Design review of a minibinder against a Harpellales HPt domain-containing protein

The target was an HPt domain-containing protein from Harpellales, possibly a single domain of it.

Target sequence: MQDSEILDHNIFNQLVEMDDDEHVFLSQLILNYFKHAETTFDKIRYCINTGDLDQLSRLGHSLKGSSASIGLTRMKQACERLQVLGKYKEQVDSNMPDEYLIEAAKIELKATEIEYKRVEEMFIYFFENQ

Starting binder sequence: MDKEKYEEAMSLAEKIIIFFLDNIDDDDDDDDDDDVAFFITEAIIKYLELRMGFNDDELKYLEKEIYKLIKEYKSKRKYYNKKKKKKKKK

Structure prediction before any mutation:
């Protein structure tokens, strides 16, 4: 099965072409993304624990953009769902109780972290087979 | 820092900025996101360090200039998309 759903190969191939033969830039870019993602997950967990839906939306949007920029299609979609949950009362139903949105955010964060692990495993495999 | 080296660095950065921003399909309703601009800036600074070699003071200066340029491009893209949306409603 192809991994095109996890990774946009057109974007990734262009990143590879920007690099030299040793993939030093690409490896540093991906490590920087991992650092950014893990920091953002910590901040999202904090927002969920404190009920800060506005900050949840901003953090989801931030990681969505970073994921999109390097072609991580499933991560982008997962982060967008977190973003939408944080803006749910503004954009969908202003009467939705916060506790329902927080519980949904916990579930979505767990799903996002599972997708993130797939991304990690994919890139570890890629660099080990170079 | 040498003027030609600076101009070459900013020319490379601009191309990479456009590449990254084109991959992001932002909605008109989204607020500006400093974290994405910071992520792209760090990526470009690492690229320039590897390709051209700069000392820490030079990289710090370039970081500010590149971050500013990303914010300018995001502003221009947001404005341009608003104009397209208004024309398309007719």
């Amino acid at each position: 099965m192809q991994d095109s759903e996890i990774l946009d190969h057109n974007i990734f191939n262009q990143l590879v072409e920007m690099d030299d033969d040793e993939h030093v830039f690409l490896s540093q870019l991906i490590l920087n993304y991992f650092k950014h993602a893990e920091t953002t997950f910590d901040k999202i967990r904090y927002c969920i624990n404190t009920g800060d839906l506005d900050q949840l939306s901003r953090l989801g949007h931030s990681l969505k953009g970073s994921s999109a920029s390097i072609g991580l299609t499933r991560m982008k979609q997962a982060c967008e769902r977190l973003q939408v949950l944080g803006k749910y009362k503004e954009q969908v139903d202003s009467n939705m109780p916060d506790e329902y949105l927080i519980e949904a955010a916990k579930i979505e964060l767990k799903a996002t972290e599972i997708e993130y692990k797939r991304v990690e495993e994919m890139f570890i495999y890629f660099f080990e087979n170079q | 820092m040498d003027k030609e080296k600076y101009e070459e660095a900013m020319s490379l950065a601009e191309k990479i900025i456009i590449f990254f921003l084109d991959n992001i399909d932002d909605d008109d309703d989204d607020d500006d996101d400093d974290d994405v601009a910071f992520f792209i800036t760090e990526a470009i600074i690492k690229y320039l360090e590897l390709r051209m070699g700069f000392n820490d003071d030079e990289l710090k200066y370039l970081e500010k200039e590149i971050y500013k340029l990303i914010k300018e491009y995001k502003s221009k893209r947001k404005y341009y998309n608003k104009k397209k949306k208004k024309k398309k409603k007719k």

All structures and binding effects described here were inferred by computation, and none was observed experimentally.

The first trial combined p.Ile24Val and p.Lys46Arg. The binder's loop residue Ile24 lay against target Gly65 and Ser69, and Lys46, in its second helix, against target Gln28. The prediction was that, should both replacements be made, recognition of the target would deteriorate. Both new residues kept those partners, and binder Asp25 gained a salt bridge to target Lys76, but binder Asp33 lost its hold on target Ser62. Neither replacement could be blamed individually, and the starting design remained the parent sequence.

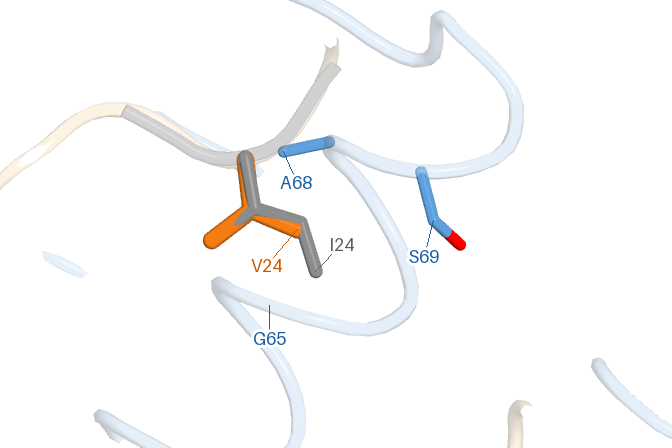
The p.Ile24Val replacement near target Gly65, Ala68 and Ser69, with the old side chain gray, the new one orange and target residues blue. These views use one predicted model apiece and draw its polar contacts as dashes; the discussion ignores those that don't recur across predictions.

The second trial made p.Ile24Glu alone, at the same contact with target Gly65 and Ser69. Carrying it, the binder was predicted to be impaired in binding relative to the parent sequence. Glu24 found no lasting partner, and neighboring binder Asn23 lost its contacts with Ser69. A carboxylate was probably a poor cover for these small residues, since it favors water and had no charge there to pair with.

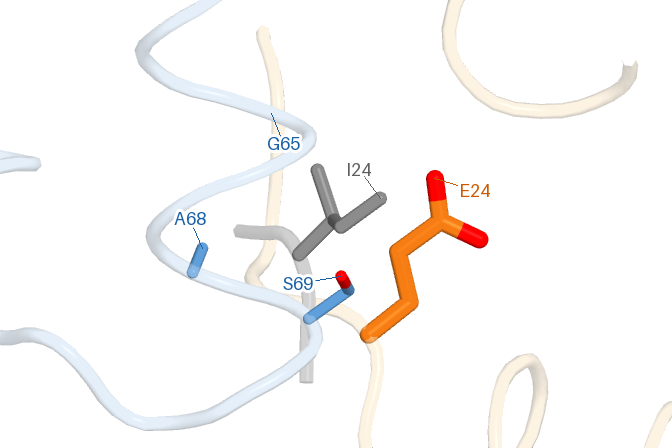
The p.Ile24Glu replacement near target Gly65, Ala68 and Ser69.

Next came p.Asn23Arg with p.Asp35Tyr. Asn23, ending the binder's first helix, touched target Ile11 and Ser69 and hydrogen-bonded to the Ser69 backbone, while Asp35, starting the second, touched target Ser62. Here the pair lowered predicted binding sharply. Arg23 and Tyr35 formed hydrogen bonds to target Gln14 and Lys43 respectively, but the Ser69 bond disappeared and binder Ile24 left target Gly65. The bulkier residues may have disturbed the close fit at the ends of the loop, though their effects were not separated.

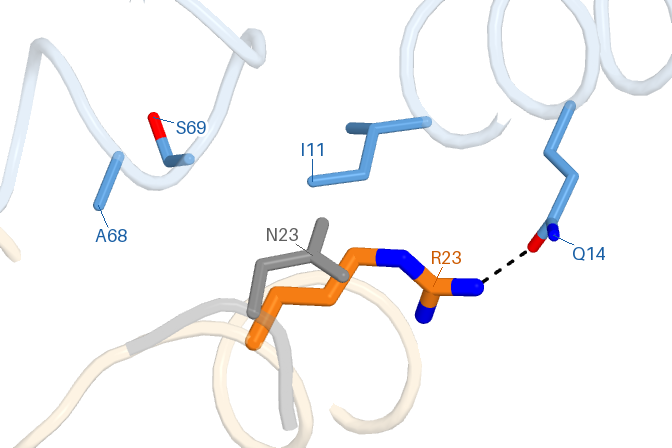
The p.Asn23Arg replacement near target Ile11, Gln14, Ala68 and Ser69.

The fourth trial made p.Phe39His in the binder's second helix, where the phenyl ring sat among target Leu29, Asn32, Tyr33, Ser66 and Ile70. The modelling suggested that this might render the binder far less potent at binding than the parent sequence. No reliable bound arrangement emerged. Histidine is aromatic but smaller and more polar, so the pocket probably needed a large nonpolar ring.

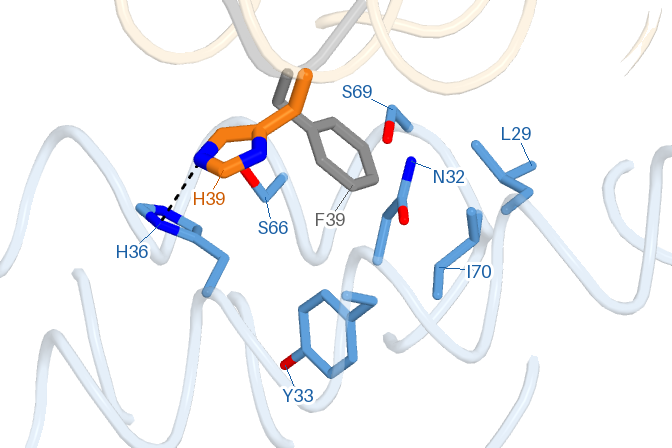
The p.Phe39His replacement among target Leu29, Asn32, Tyr33, His36, Ser66, Ser69 and Ile70.

The fifth trial paired p.Phe39Thr, in that same pocket, with p.Asp30Thr, at a binder loop position lacking a regular partner. Set against the parent sequence, the variant was predicted to bind much more weakly. Again the binder could not be placed with confidence. Given the histidine result, losing the phenyl ring was the likelier cause, although p.Asp30Thr was never tried alone.

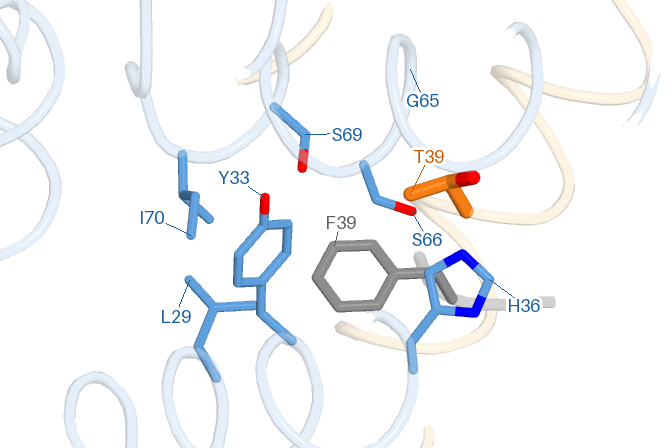
The p.Phe39Thr replacement near target Leu29, Tyr33, His36, Ser66 and Ile70.

The sixth trial, p.Arg51Leu, changed a second-helix residue that hydrogen-bonded to the backbone of target Met18. Should it be made, the modelling indicated, recognition would continue essentially unaltered. Leu51 made no persistent contact, binder Glu42 lost its hydrogen bond to target Asn32, and binder Asp28 gained one to target Gln83. The arginine's bond thus seemed dispensable, perhaps because water could take its place.

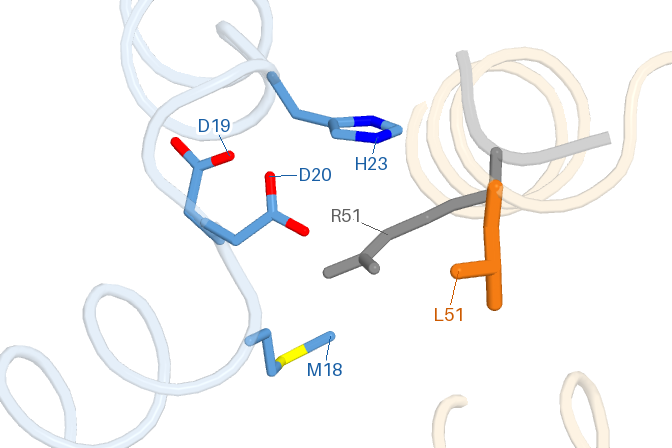
The p.Arg51Leu replacement near target Met18, Asp19, Asp20 and His23.

In the seventh trial, p.Asp33Asn accompanied p.Ala43Glu. The binder's Asp33 hydrogen-bonded from the loop to the backbone of target Ser62, and its Ala43 just grazed target Phe25 and Leu29. Carrying both, the binder was severely impaired in predicted binding, and no dependable complex was obtained. A larger, charged side chain facing those hydrophobic residues was a plausible cause, but a contribution from Asn33 could not be excluded.

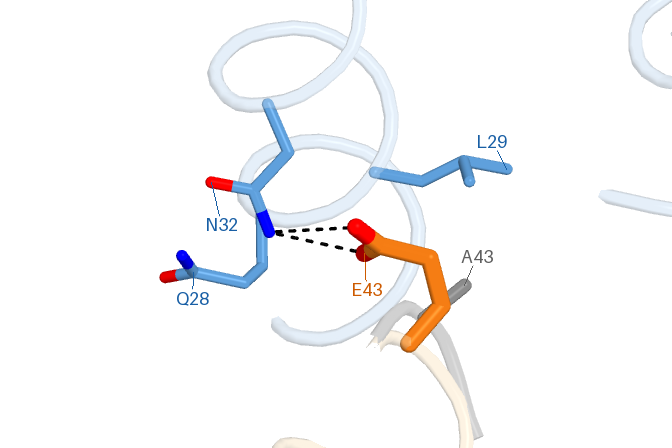
The p.Ala43Glu replacement near target Gln28, Leu29 and Asn32.

The eighth trial made p.Phe19Tyr in the binder's first helix, where the ring rested on target Gln14, Leu15 and Met18. Here one added hydroxyl lowered predicted binding greatly. Tyr19 kept Gln14 and Met18 but lost Leu15, while binder Asn23 moved from target Ser69 to a hydrogen bond with Gln14. Accommodating the hydroxyl may have shifted the helix out of its preferred position.

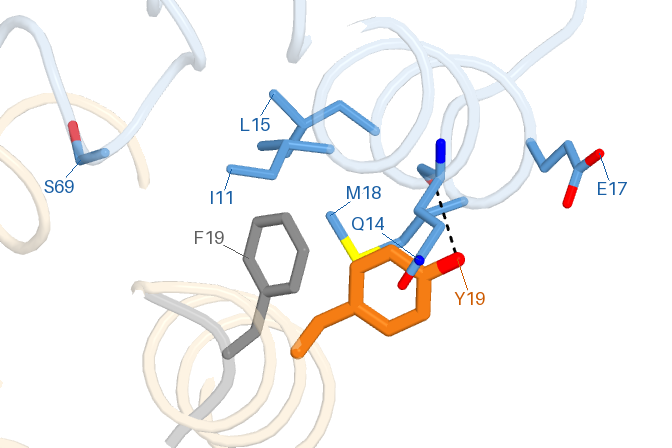
The p.Phe19Tyr replacement near target Ile11, Gln14, Leu15, Met18 and Ser69.

The ninth trial made p.Ile16Leu, one turn earlier in that helix, where the isoleucine touched target Met18. The modelling suggested that this might render the binder more potent at binding than the parent sequence. Leu16 still touched Met18, and binder Asp26 gained a hydrogen bond to target His61. The contacts did not clearly explain the gain, though leucine generally suits helices better than beta-branched isoleucine. This variant became the parent sequence.

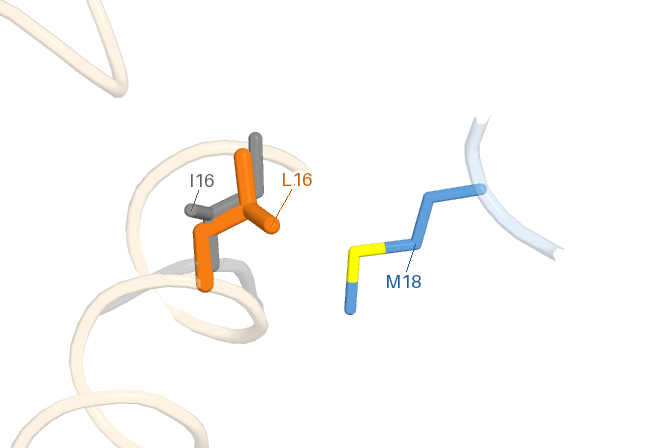
The p.Ile16Leu replacement beside target Met18.

The tenth trial, p.Phe20Glu, changed a first-helix residue lying against target Leu15 and Ser69. In the comparison with the new parent sequence, the variant was predicted to bind far more weakly. Glu20 hydrogen-bonded to Ser69 but gave up Leu15, and binder Asp33 and Val36 lost contacts with target Ser62. The new bond probably could not repay the loss of hydrophobic packing and the cost of placing a charge there.

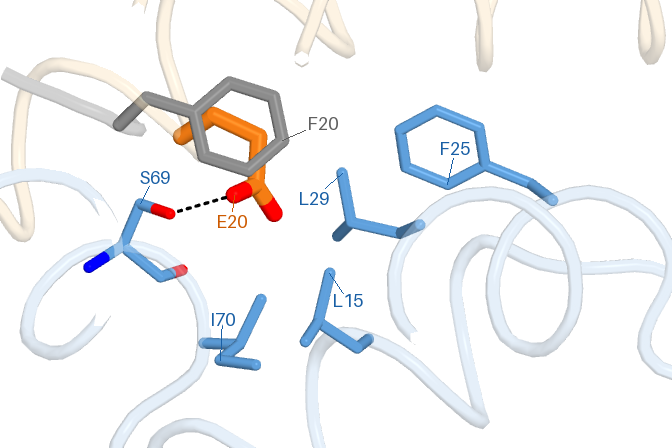
The p.Phe20Glu replacement near target Leu15, Phe25, Leu29, Ser69 and Ile70.

The eleventh trial made p.Phe20Tyr at the same site by target Leu15 and Ser69. Should this replacement be made, recognition was expected to deteriorate drastically. The modelling yielded no trustworthy placement of the binder. Together with the glutamate result, this suggested a snug site with little tolerance for a polar tip, even on a preserved ring.

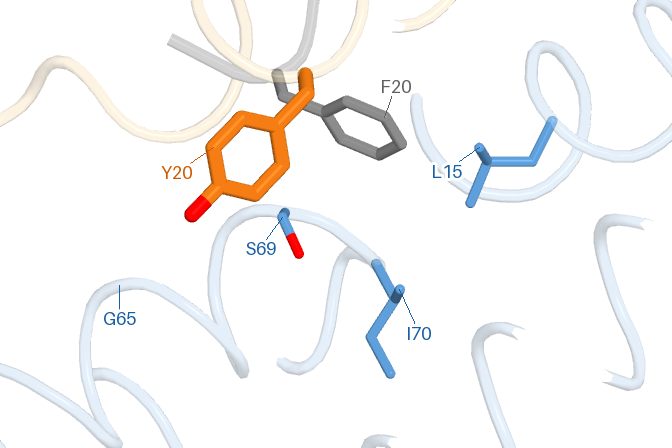
The p.Phe20Tyr replacement near target Leu15, Gly65, Ser69 and Ile70.

The twelfth trial combined p.Lys46Ile and p.Leu50Val in the binder's second helix. Lys46 touched target Gln28, and Leu50 touched target Val24 and Phe25. Carrying both, the binder was improved in predicted binding relative to the parent sequence. Ile46 reached Phe25 and Asn32 as well as Gln28, and Val50 kept the leucine's partners. Binder Phe39 exchanged target Leu29 and Asn32 for His36, and the bond from binder Asp33 to target Ser62 was lost. Fuller nonpolar coverage of Phe25 may have helped, but the credit belonged to the pair. Both joined Leu16 in the parent sequence.

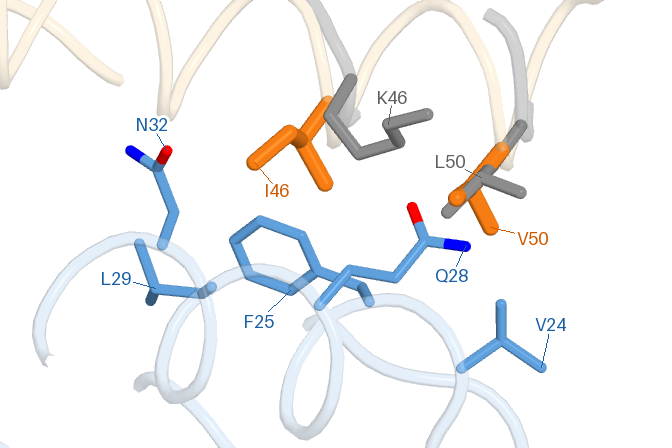
The p.Lys46Ile and p.Leu50Val replacements near target Val24, Phe25, Gln28, Leu29 and Asn32.

The thirteenth trial made p.Asp30Ile in the binder's aspartate-rich loop, where the old residue had no consistent partner. Here the replacement kept predicted binding about steady, and it was not retained. Ile30 settled against target His61, but a contact from a probably flexible loop seemed to be worth little.

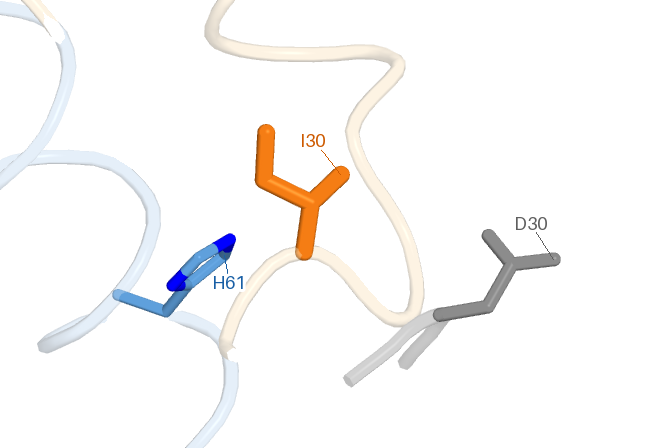
The p.Asp30Ile replacement near target His61, with the old binder laid onto the new pose.

The fourteenth trial made p.Asn55Thr in the loop after the binder's second helix, where the asparagine had no regular contact with the target. The modelling suggested that this might leave the binder about as potent at binding as the parent sequence. Thr55 also stayed clear, as expected for a position outside the interface.

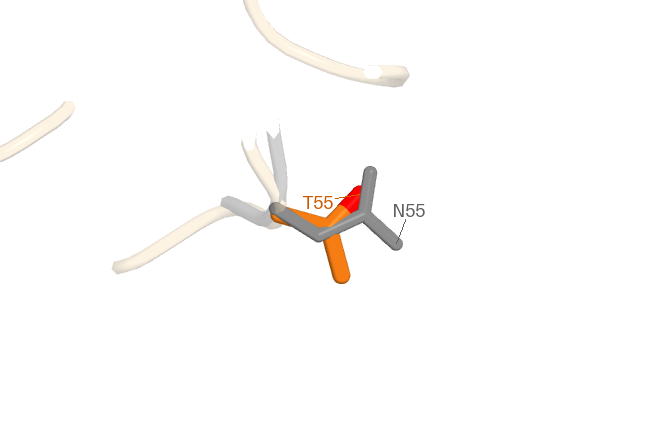
The p.Asn55Thr replacement, with no target residue close enough to be drawn.

The fifteenth trial, p.Val36Ile, changed a second-helix residue resting on target Ser62 and Gly65. When variant and parent sequence were compared, they were predicted to bind about the same. Ile36 kept both partners, and binder Asp35 picked up a contact with Ser62. The site apparently had room for the extra carbon without rewarding it.

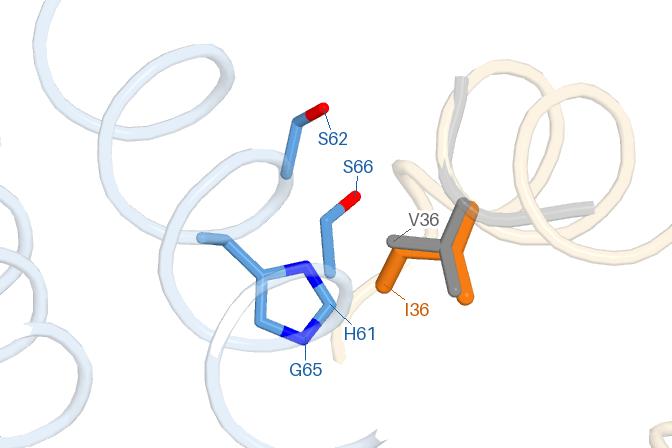
The p.Val36Ile replacement near target His61, Ser62, Gly65 and Ser66.

The sixteenth trial applied p.Asp30Ile and p.Val36Ile together to the parent sequence, whose Asp30 was unengaged and whose Val36 covered target Ser62 and Gly65. Should both be made, recognition was predicted to continue largely unaltered. Ile36 additionally reached target His61, while Ile30 now only brushed target Gln83. Binder Asp33 gained a hydrogen bond to His61, and binder Arg51 lost its bond to target Met18. The shifting contacts of Ile30 were consistent with a mobile loop.

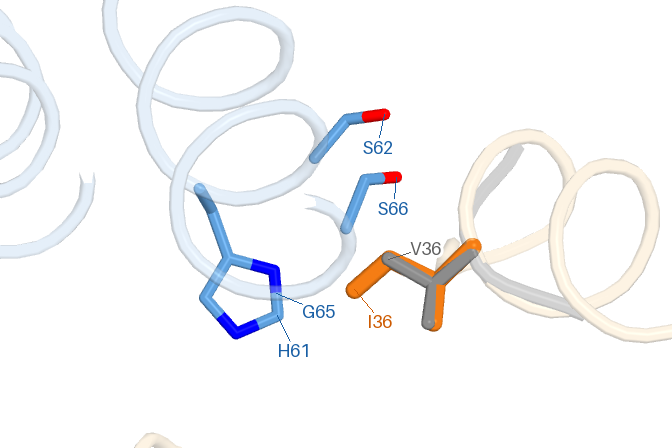
The p.Val36Ile replacement in the double variant, near target His61, Ser62, Gly65 and Ser66.

The seventeenth trial made p.Ile40Leu at a position in the binder's second helix with no stable target contact. Carrying it, the binder was effectively unchanged in predicted binding. Leu40 came only marginally within reach of target Ser69, probably too little to matter.

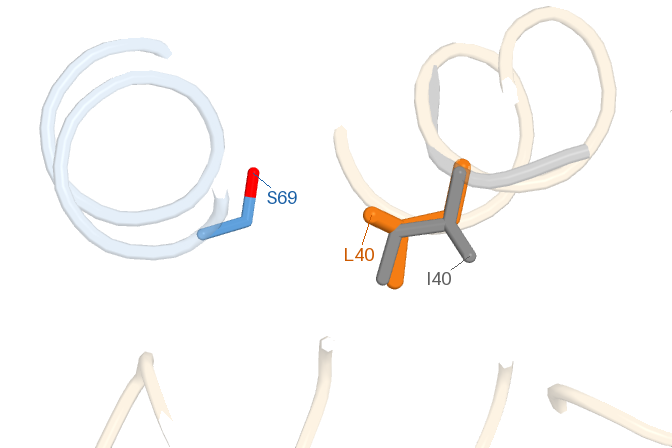
The p.Ile40Leu replacement near target Ser69.

The eighteenth trial made p.Asp32Ser at another binder loop position without a settled partner. Here the replacement held predicted binding roughly level. Ser32 touched target Arg58, His61 and Ser62 and hydrogen-bonded to His61, which binder Asp26 and Asp30 also engaged. These additions may have been offset by the cost of ordering the loop and displacing water.

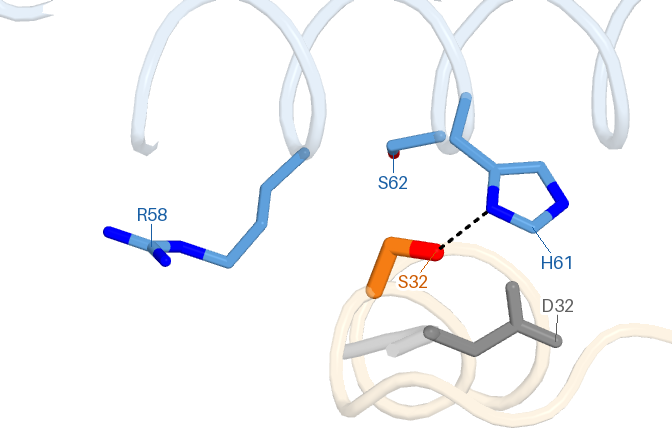
The p.Asp32Ser replacement near target Arg58, His61 and Ser62.

The nineteenth trial made p.Asp32Phe at that same unengaged position. By the modelling, this might leave the binder as potent at binding as the parent sequence. Phe32 only skimmed target His61, and binder Ile24 lost its contact with target Gly65. With aspartate, serine and phenylalanine faring alike, the position appeared to offer no pocket worth filling.

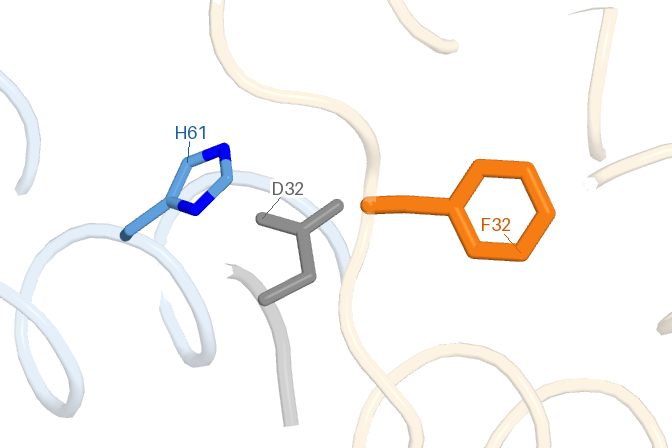
The p.Asp32Phe replacement near target His61, with the old binder laid onto the new pose.

The best design overall was the parent sequence from the twelfth trial, carrying p.Ile16Leu, p.Lys46Ile and p.Leu50Val. It was predicted to bind far better than the starting design, and its interface was modelled with confidence.

Final binder sequence: MDKEKYEEAMSLAEKLIIFFLDNIDDDDDDDDDDDVAFFITEAIIIYLEVRMGFNDDELKYLEKEIYKLIKEYKSKRKYYNKKKKKKKKK

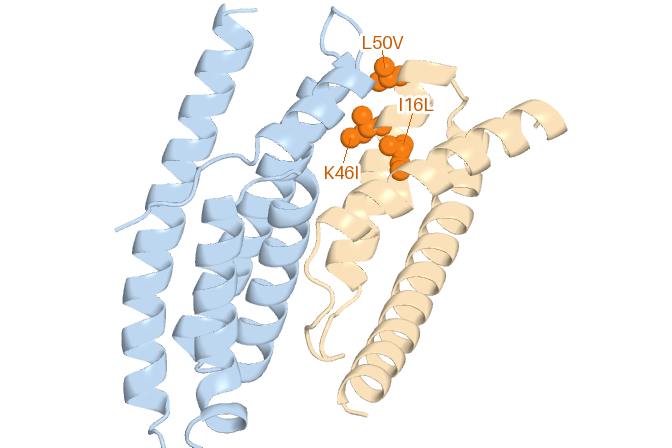
The whole final complex, with the target pale blue, the binder pale orange and the side chains that differ from the start shown as orange spheres.

The predictions favored a largely nonpolar interface built on the binder's phenylalanines: Phe19 against target Gln14, Leu15 and Met18, Phe20 against Leu15 and Ser69, and Phe39 against Tyr33, His36, Ser66 and Ile70. Around them, they favored leucine at binder position 16 beside target Met18, and the pairing of isoleucine at 46 with valine at 50 over target Val24, Phe25 and Gln28. Binder Ile24, with valine or isoleucine at 36, supplied aliphatic cover for the target's Ser62, Gly65 and Ser69. Binder Tyr47 against target Met18 and Phe25 was never varied, and the case for keeping Asn23 and a small residue at 43 rested on paired replacements.

The changes to avoid, by these predictions, were polar or charged substitutes for any of those phenylalanines, including tyrosine at 19 or 20, and glutamate at 24. Replacements at binder positions 30, 32, 40, 51 and 55 brought little predicted benefit, and extra loop contacts around target His61 did not by themselves make a better design.